Client: The target is a DUF1877 family protein from Peptostreptococcaceae.

Target sequence: MGLIANYQEINTEDLDRIVETIESEVEINLYRELDNLANNESLNQYNMDKMWDSLNFLITEETHEDLSFKSLVTDAIFGSCQFPDDMVDIYLAFVAPDGVCDVADALNDIDIDEYLDEFDMKKFAKHEVYPNIWEHEDEKELIKADLKTCFEDLKEFYTETAKNGNCALVFIG

Starting minibinder: GLTAREWIELNLRRAEREIARLSGGSAETLARLLRSIKAYYEKHGQTRVVRFLIISLLRRIAAA

Structure prediction before any mutation:
Amino acid sequence: MGLIANYQEINTEDLDRIVETIESEVEINLYRELDNLANNESLNQYNMDKMWDSLNFLITEETHEDLSFKSLVTDAIFGSCQFPDDMVDIYLAFVAPDGVCDVADALNDIDIDEYLDEFDMKKFAKHEVYPNIWEHEDEKELIKADLKTCFEDLKEFYTETAKNGNCALVFIG
Amino acid sequence: GLTAREWIELNLRRAEREIARLSGGSAETLARLLRSIKAYYEKHGQTRVVRFLIISLLRRIAAA
């Protein structure tokens, strides 16, 4: 169906358990941990759906295939520390608590409307930005509104997670 | 061989030296990541997470 990005607040004990679970090499236990975290109502959670690559490209002009991590926006969307792809079957990364604060500050300094004012679907199509929906020009205003909502929700997620002194877990799959 | 603490502290110094050789946005972002890892280590000690953070950081430095 497509690659969906999820953002999950976790504390450091949760992070310890995730690392231990991955080192055990029992994949079902990782998905069980992720489900348990999603059901914890005291932790912030945000589902960006498929817009993760396009939001990063809007701001940084890089796609998921060519990330430099020159910008904290890329850390926000993809995490700052990735688990090796030979240890997990999904993209899994996290941002440690001090990094969450840095990311939240960076997102709060961005005026997303300045980027959306210059939104060019032909540019996105040329670079094959995931999910490659950029040939539908009649949907441009809906897509811009979606990107703005994704940015504001991502910013809220990091701002609230920073207030709690917690980590952010990022998984795309 | 090295104790866990000695390994961590050696590799944090290694990471600092390697980042100092870099320039531009990648260097700044990696330096922030290093500071975040140091803060985590000082608060939580020599956990499995700290070793994993260091390995991940060193891989990012090598790719930069």

Consultant: All structures and effects on binding here are computed predictions, not measurements.

Client: Binder F52, on helix 3, rests against target F83 and P84. What happens to binding in the F52→Y variant?

Consultant: It likely goes up a great deal, and this variant becomes the current lead. Y52 keeps both contacts, adds target V19, E23 and M87, and hydrogen-bonds to E23. Binder R32 also gains a salt bridge with target D102. Tyrosine probably suits this spot because its ring covers the nonpolar patch while its hydroxyl reaches the acid beside it.

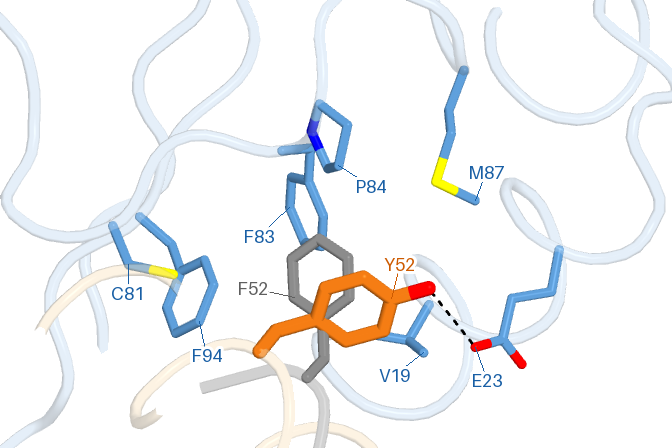
F52→Y, with the old side chain gray, the new one orange, and target residues including V19, E23, F83 and P84 blue. In every panel, a dashed line is a polar contact in that particular model; the text follows the consensus of the predictions, so the two can differ.

Client: Binder T29, on helix 2, hydrogen-bonds to the target's K70 backbone, and binder S56, on helix 3, touches target C81. Would a variant with T29→H and S56→I bind better or worse than the current lead?

Consultant: Far worse, by prediction. H29 meets target F69 and bonds to the S80 backbone, while I56 touches target C81, F83 and P84. Binder R32 trades target D102 for D75, and binder S36 loses its bond to the target's G99 backbone. The larger side chains may shift the binder, though neither edit can be blamed alone.

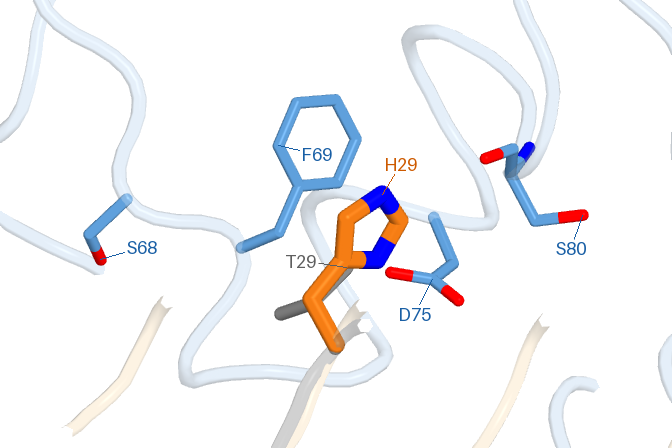
T29→H near target F69, D75 and S80, with the old binder laid onto the new pose.

Client: Binder Y52 spans target V19, F83, P84 and M87 and bonds to E23. What does Y52→I do to affinity?

Consultant: It lowers predicted affinity sharply, and no reliable bound arrangement emerges. Isoleucine has neither the ring nor the hydroxyl, which suggests that hydrophobicity alone is not enough here.

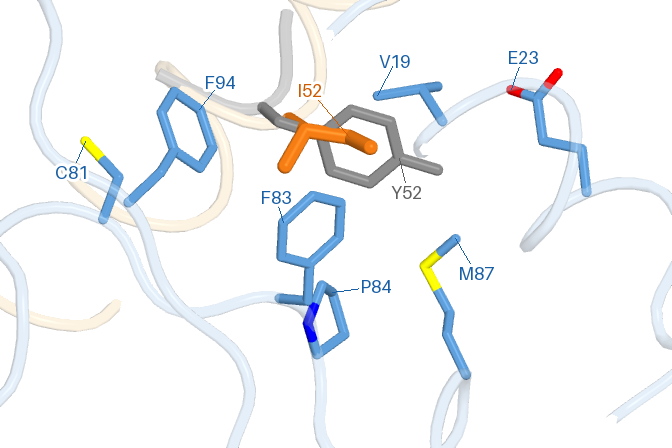
Y52→I among target V19, E23, F83, P84 and M87.

Client: On binder helix 2, Y40 lies against target T12 and P97, and H44 also touches T12. What happens to binding with Y40→V and H44→T?

Consultant: It likely drops steeply, and the binder's placement becomes uncertain. Both edits replace a ring with a short, branched side chain that may not reach the target. Their separate effects are unknown.

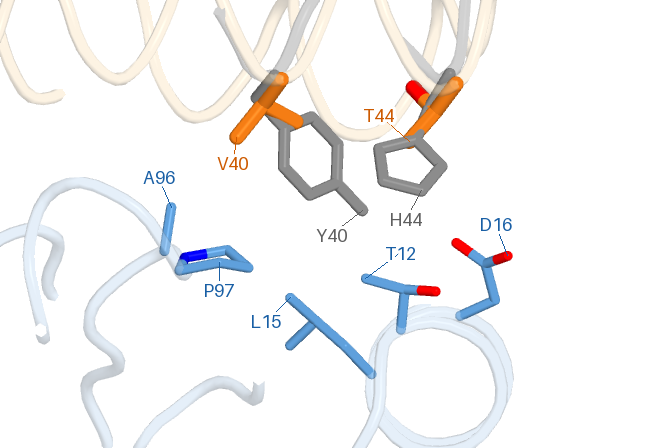
Y40→V and H44→T near target T12 and P97, with the variant laid onto the earlier pose.

Client: Binder S36, on helix 2, touches target D98 and hydrogen-bonds to the G99 backbone. Would the S36→R variant bind better or worse than the current lead?

Consultant: It is predicted to bind much worse, with no dependable docking. Arginine might seem a match for the nearby acids, but serine sits close to the target backbone, where a long side chain probably lacks room.

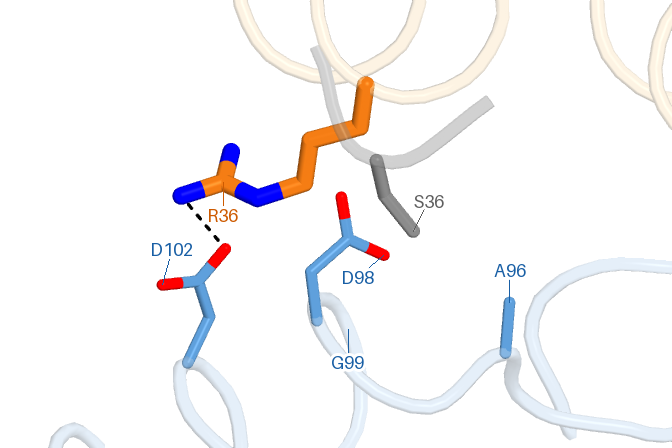
S36→R beside target A96, D98, G99 and D102.

Client: Binder A39, on helix 2, only grazes target D98. What does A39→K do to affinity?

Consultant: It lowers modelled affinity greatly. K39 lies against D98 and forms a salt bridge with it, so the contacts don't explain the loss. An added charge pair is no guarantee of a better design.

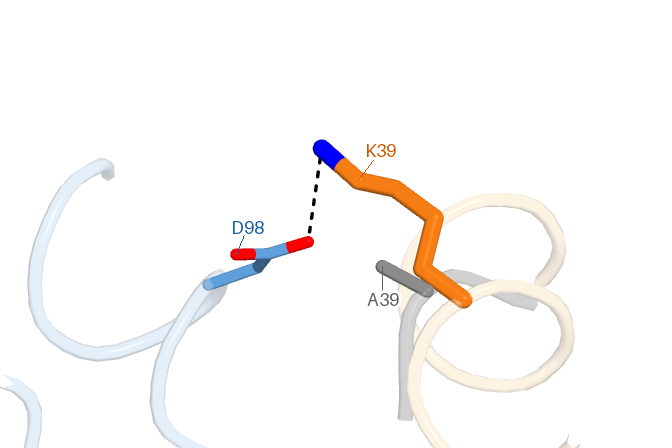
A39→K beside target D98.

Client: Binder S56 touches target C81. Farther along helix 3, R60 contacts target F69, pairs with D75 and bonds to the S80 backbone. What happens to binding with S56→L and R60→M?

Consultant: It likely falls a long way, and the complex is too uncertain to read contacts from. Methionine cannot replace arginine's salt bridge or donate its hydrogen bond, and leucine may crowd the target strand at C81. Either edit, or both, could be responsible.

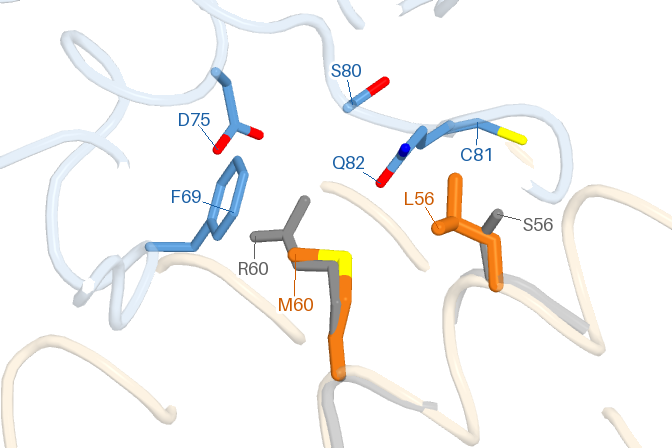
S56→L and R60→M near target F69, D75, S80 and C81, with the variant laid onto the earlier pose.

Client: Binder V49, on helix 3, nestles against target L15, D16 and F94. Would the V49→P variant bind better or worse than the current lead?

Consultant: Much worse, the prediction says. P49 touches target L15 and V19 but gives up D16 and F94. Other contacts rearrange, and binder R60 loses its salt bridge to target D75. Proline lacks a backbone NH and restricts the chain, so it may alter how this helix sits.

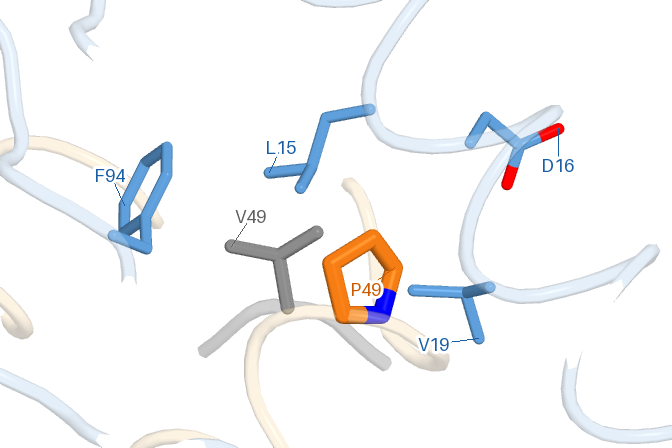
V49→P among target L15, D16, V19 and F94.

Client: Take binder V49 again, together with Y52, the partner of target E23. What do V49→A and Y52→F do to affinity?

Consultant: They lower expected affinity substantially. A49 keeps target L15 and makes a backbone hydrogen bond to D16, but loses F94. F52 retreats to target F83 and P84, with no bond to E23. The earlier comparison of phenylalanine and tyrosine suggests the missing hydroxyl matters, while alanine's share is not isolated.

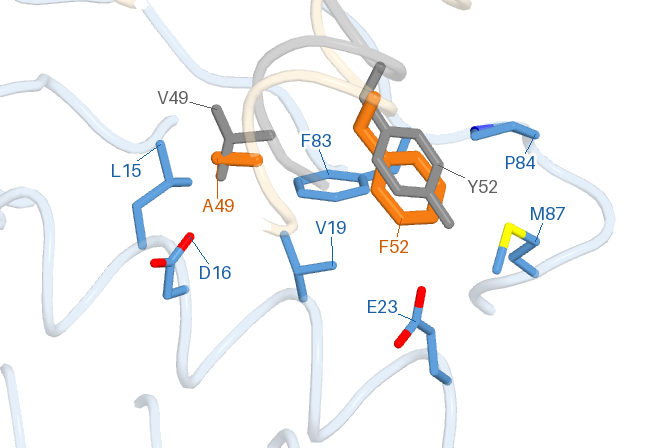
V49→A and Y52→F near target L15, D16, E23, F83 and P84.

Client: What happens to binding with V49→M alone, at that same site against target L15, D16 and F94?

Consultant: It likely goes down markedly, and the binder finds no convincing position. Methionine is nonpolar too, but longer and more flexible, so the site seems to select for shape as well.

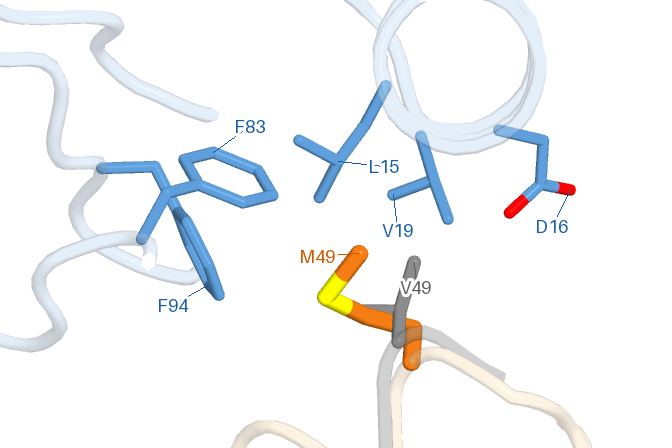
V49→M among target L15, D16, V19, F83 and F94.

Client: Binder R35, on helix 2, has no lasting contact with the target. Would the R35→N variant bind better or worse than the current lead?

Consultant: Far worse in the prediction, with no trustworthy pose. Direct contacts don't account for this. Asparagine may weaken the helix, or the lost positive charge may matter near an acidic surface.

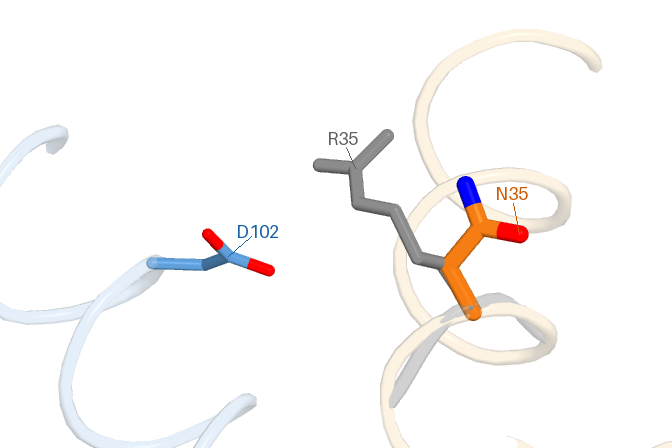
R35→N near target D102, with the variant laid onto the earlier pose.

Client: Back at binder V49, which contacts target L15, D16 and F94, what does V49→E do to affinity?

Consultant: It cuts predicted affinity severely and leaves the binding arrangement unresolved. Glutamate would put a negative charge among nonpolar groups and beside D16. Taken together, the replacements suggest this site prefers valine's compact, nonpolar branch.

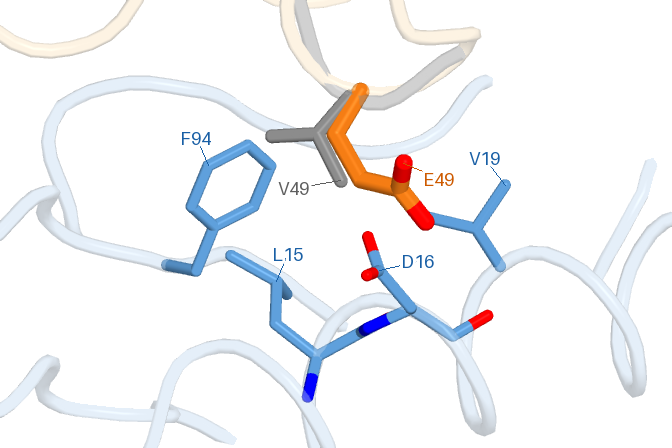
V49→E near target L15, D16, V19 and F94, with the variant laid onto the earlier pose.

Client: Binder T29 hydrogen-bonds to the target's K70 backbone. What happens to binding in the T29→V variant?

Consultant: It likely goes up, and V29 joins Y52 in the current lead. Valine lies against target K70, S71 and L72, and binder R32 adds packing with target D102. Swapping a hydroxyl for a methyl keeps the shape, and the added packing apparently outweighs the lost hydrogen bond.

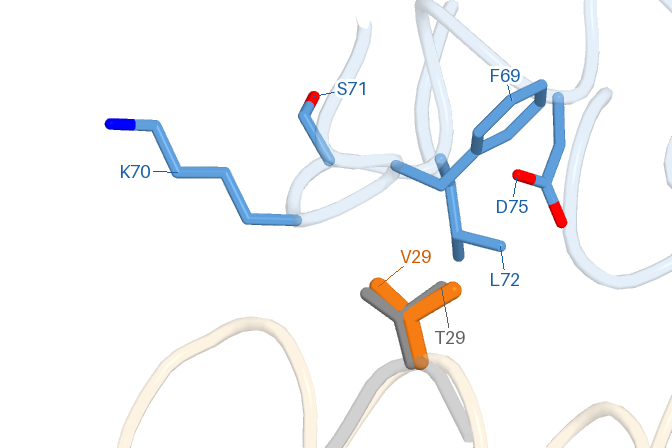
T29→V beside target K70, S71 and L72.

Client: In this lead, binder S56 touches target C81 and hydrogen-bonds to the Q82 backbone. Would the S56→R variant bind better or worse?

Consultant: It is expected to bind far worse, and no credible complex forms in the prediction. This edit isolates position 56 and suggests there is little room against the target strand. That fits the isoleucine and leucine variants too, although each carries another edit.

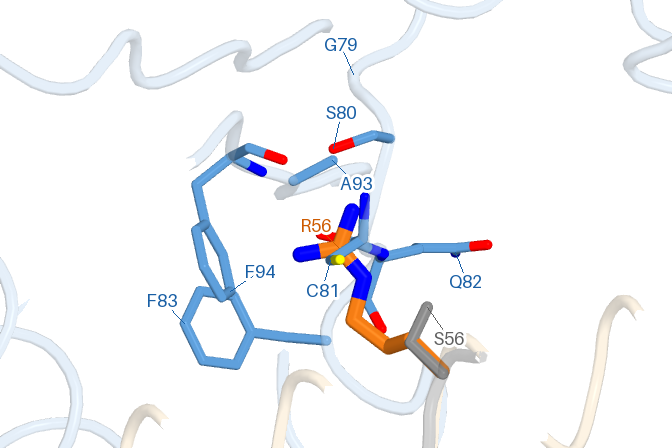
S56→R near target S80, C81, Q82 and F83, with the variant laid onto the earlier pose.

Client: At the start of binder helix 2, G25 brushes target K70, and S26 lightly meets target S68, F69 and K70. What do G25→P and S26→Q do to affinity?

Consultant: They raise predicted affinity, and both enter the current lead. P25 and Q26 each settle against K70, while binder R48 gains a salt bridge with target E20. Proline may steady the helix's first turn, and glutamine offers more reach, but the credit belongs to the pair.

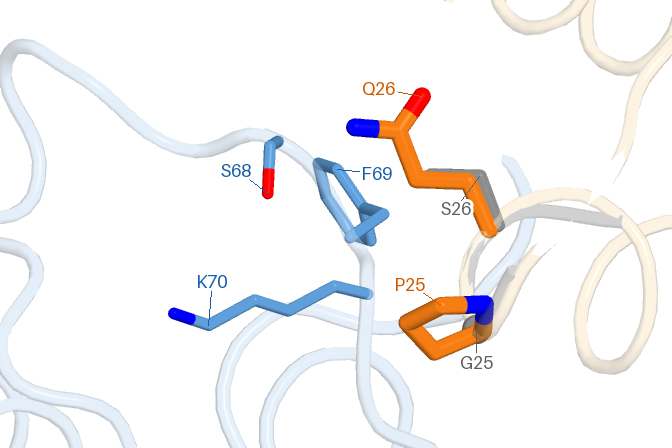
G25→P and S26→Q beside target S68, F69 and K70.

Client: Binder L33, on helix 2, hardly reaches target S80 and C81, and binder T47, in a loop, skims target D16. What happens to binding with L33→V and T47→E?

Consultant: It likely stays put, so the current lead stands. V33 rests on S80, and E47 has no persistent partner. Binder Q46 gains a bond to the target's T12 backbone, while binder V49 loses target F94. The gains and losses may cancel.

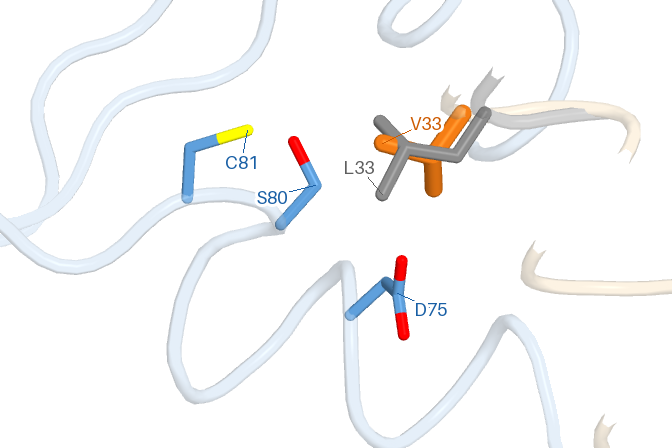
L33→V near target D75, S80 and C81.

Client: Binder A39 still just grazes target D98. Would the A39→S variant bind better or worse than the current lead?

Consultant: Neither. Predicted binding is about the same, and alanine stays. S39 hydrogen-bonds to D98 and binder S36 regains its bond to target G99, but binder R48 loses target E20. Set beside the lysine result, this suggests that staying small matters more here than engaging D98.

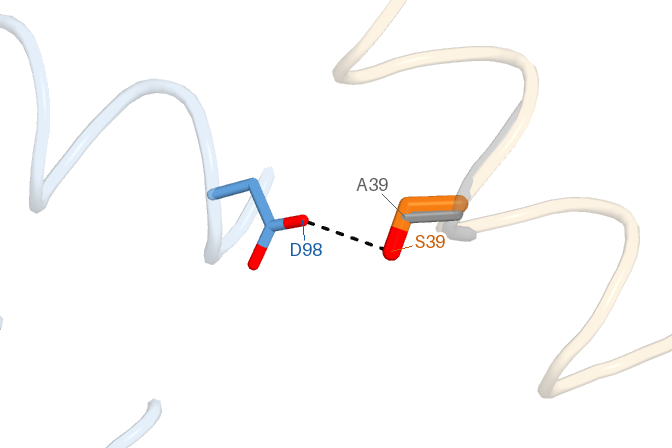
A39→S beside target D98.

Client: Binder Q26 leans on target K70, and binder L53, on helix 3, on target C81 and F94. What do Q26→D and L53→I do to affinity?

Consultant: They lower computed affinity by a wide margin. D26 scarcely reaches K70, despite their opposite charges. I53 keeps both partners, and binder R60 gains a bond to the target's F69 backbone. Aspartate may be too short, or isoleucine's branching may fit less well, but the two effects cannot be separated.

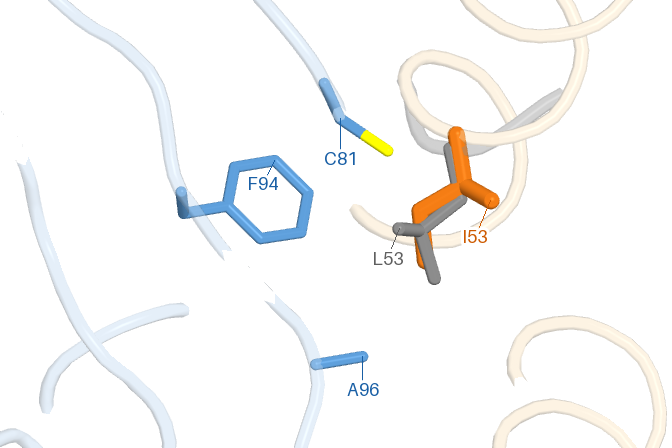
L53→I beside target C81, F94 and A96.

Client: Which design ranks best overall?

Consultant: The one carrying G25→P, S26→Q, T29→V and F52→Y. It is predicted to bind far better than the start, with a confidently modelled interface.

Its sequence is: GLTAREWIELNLRRAEREIARLSGPQAEVLARLLRSIKAYYEKHGQTRVVRYLIISLLRRIAAA

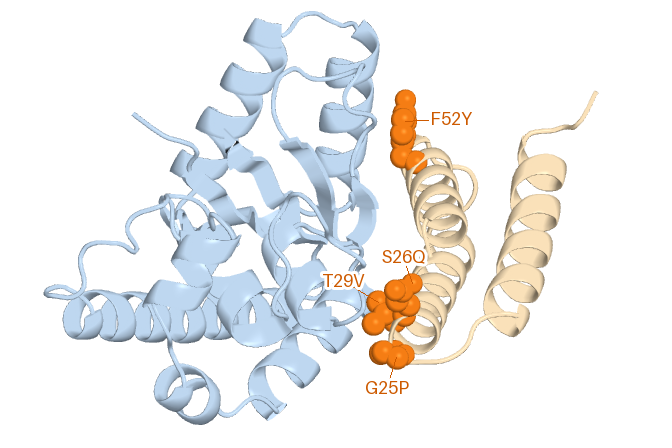
The final complex, with the target pale blue, the binder pale orange, and side chains that differ from the start as orange spheres.

Client: What does this target want from a binder?

Consultant: On binder helix 3, the predictions favor tyrosine at 52, covering the target's F83, P84 and M87 patch and bonding to E23. They favor compact valine at 49 against target L15 and F94, and small serine at 56 against the C81 strand. The best design also keeps L53 on target C81 and F94, R48 paired with target E20 and E23, and R60 with target D75, though no variant isolates these.

On helix 2, they favor valine at 29 and the P25 and Q26 pair along the target's K70 to L72 stretch, with small residues at 36 and 39. Binder R32 pairs with target D102, the Y40 and H44 rings cover target T12, and binder R35 appears worth keeping despite having no steady partner.

The predictions argue against long side chains at binder positions 36, 39 and 56, against proline, methionine or glutamate at 49, and against losing the ring or hydroxyl at 52. A good fit seems to count for more than placing a new charge beside an opposite one.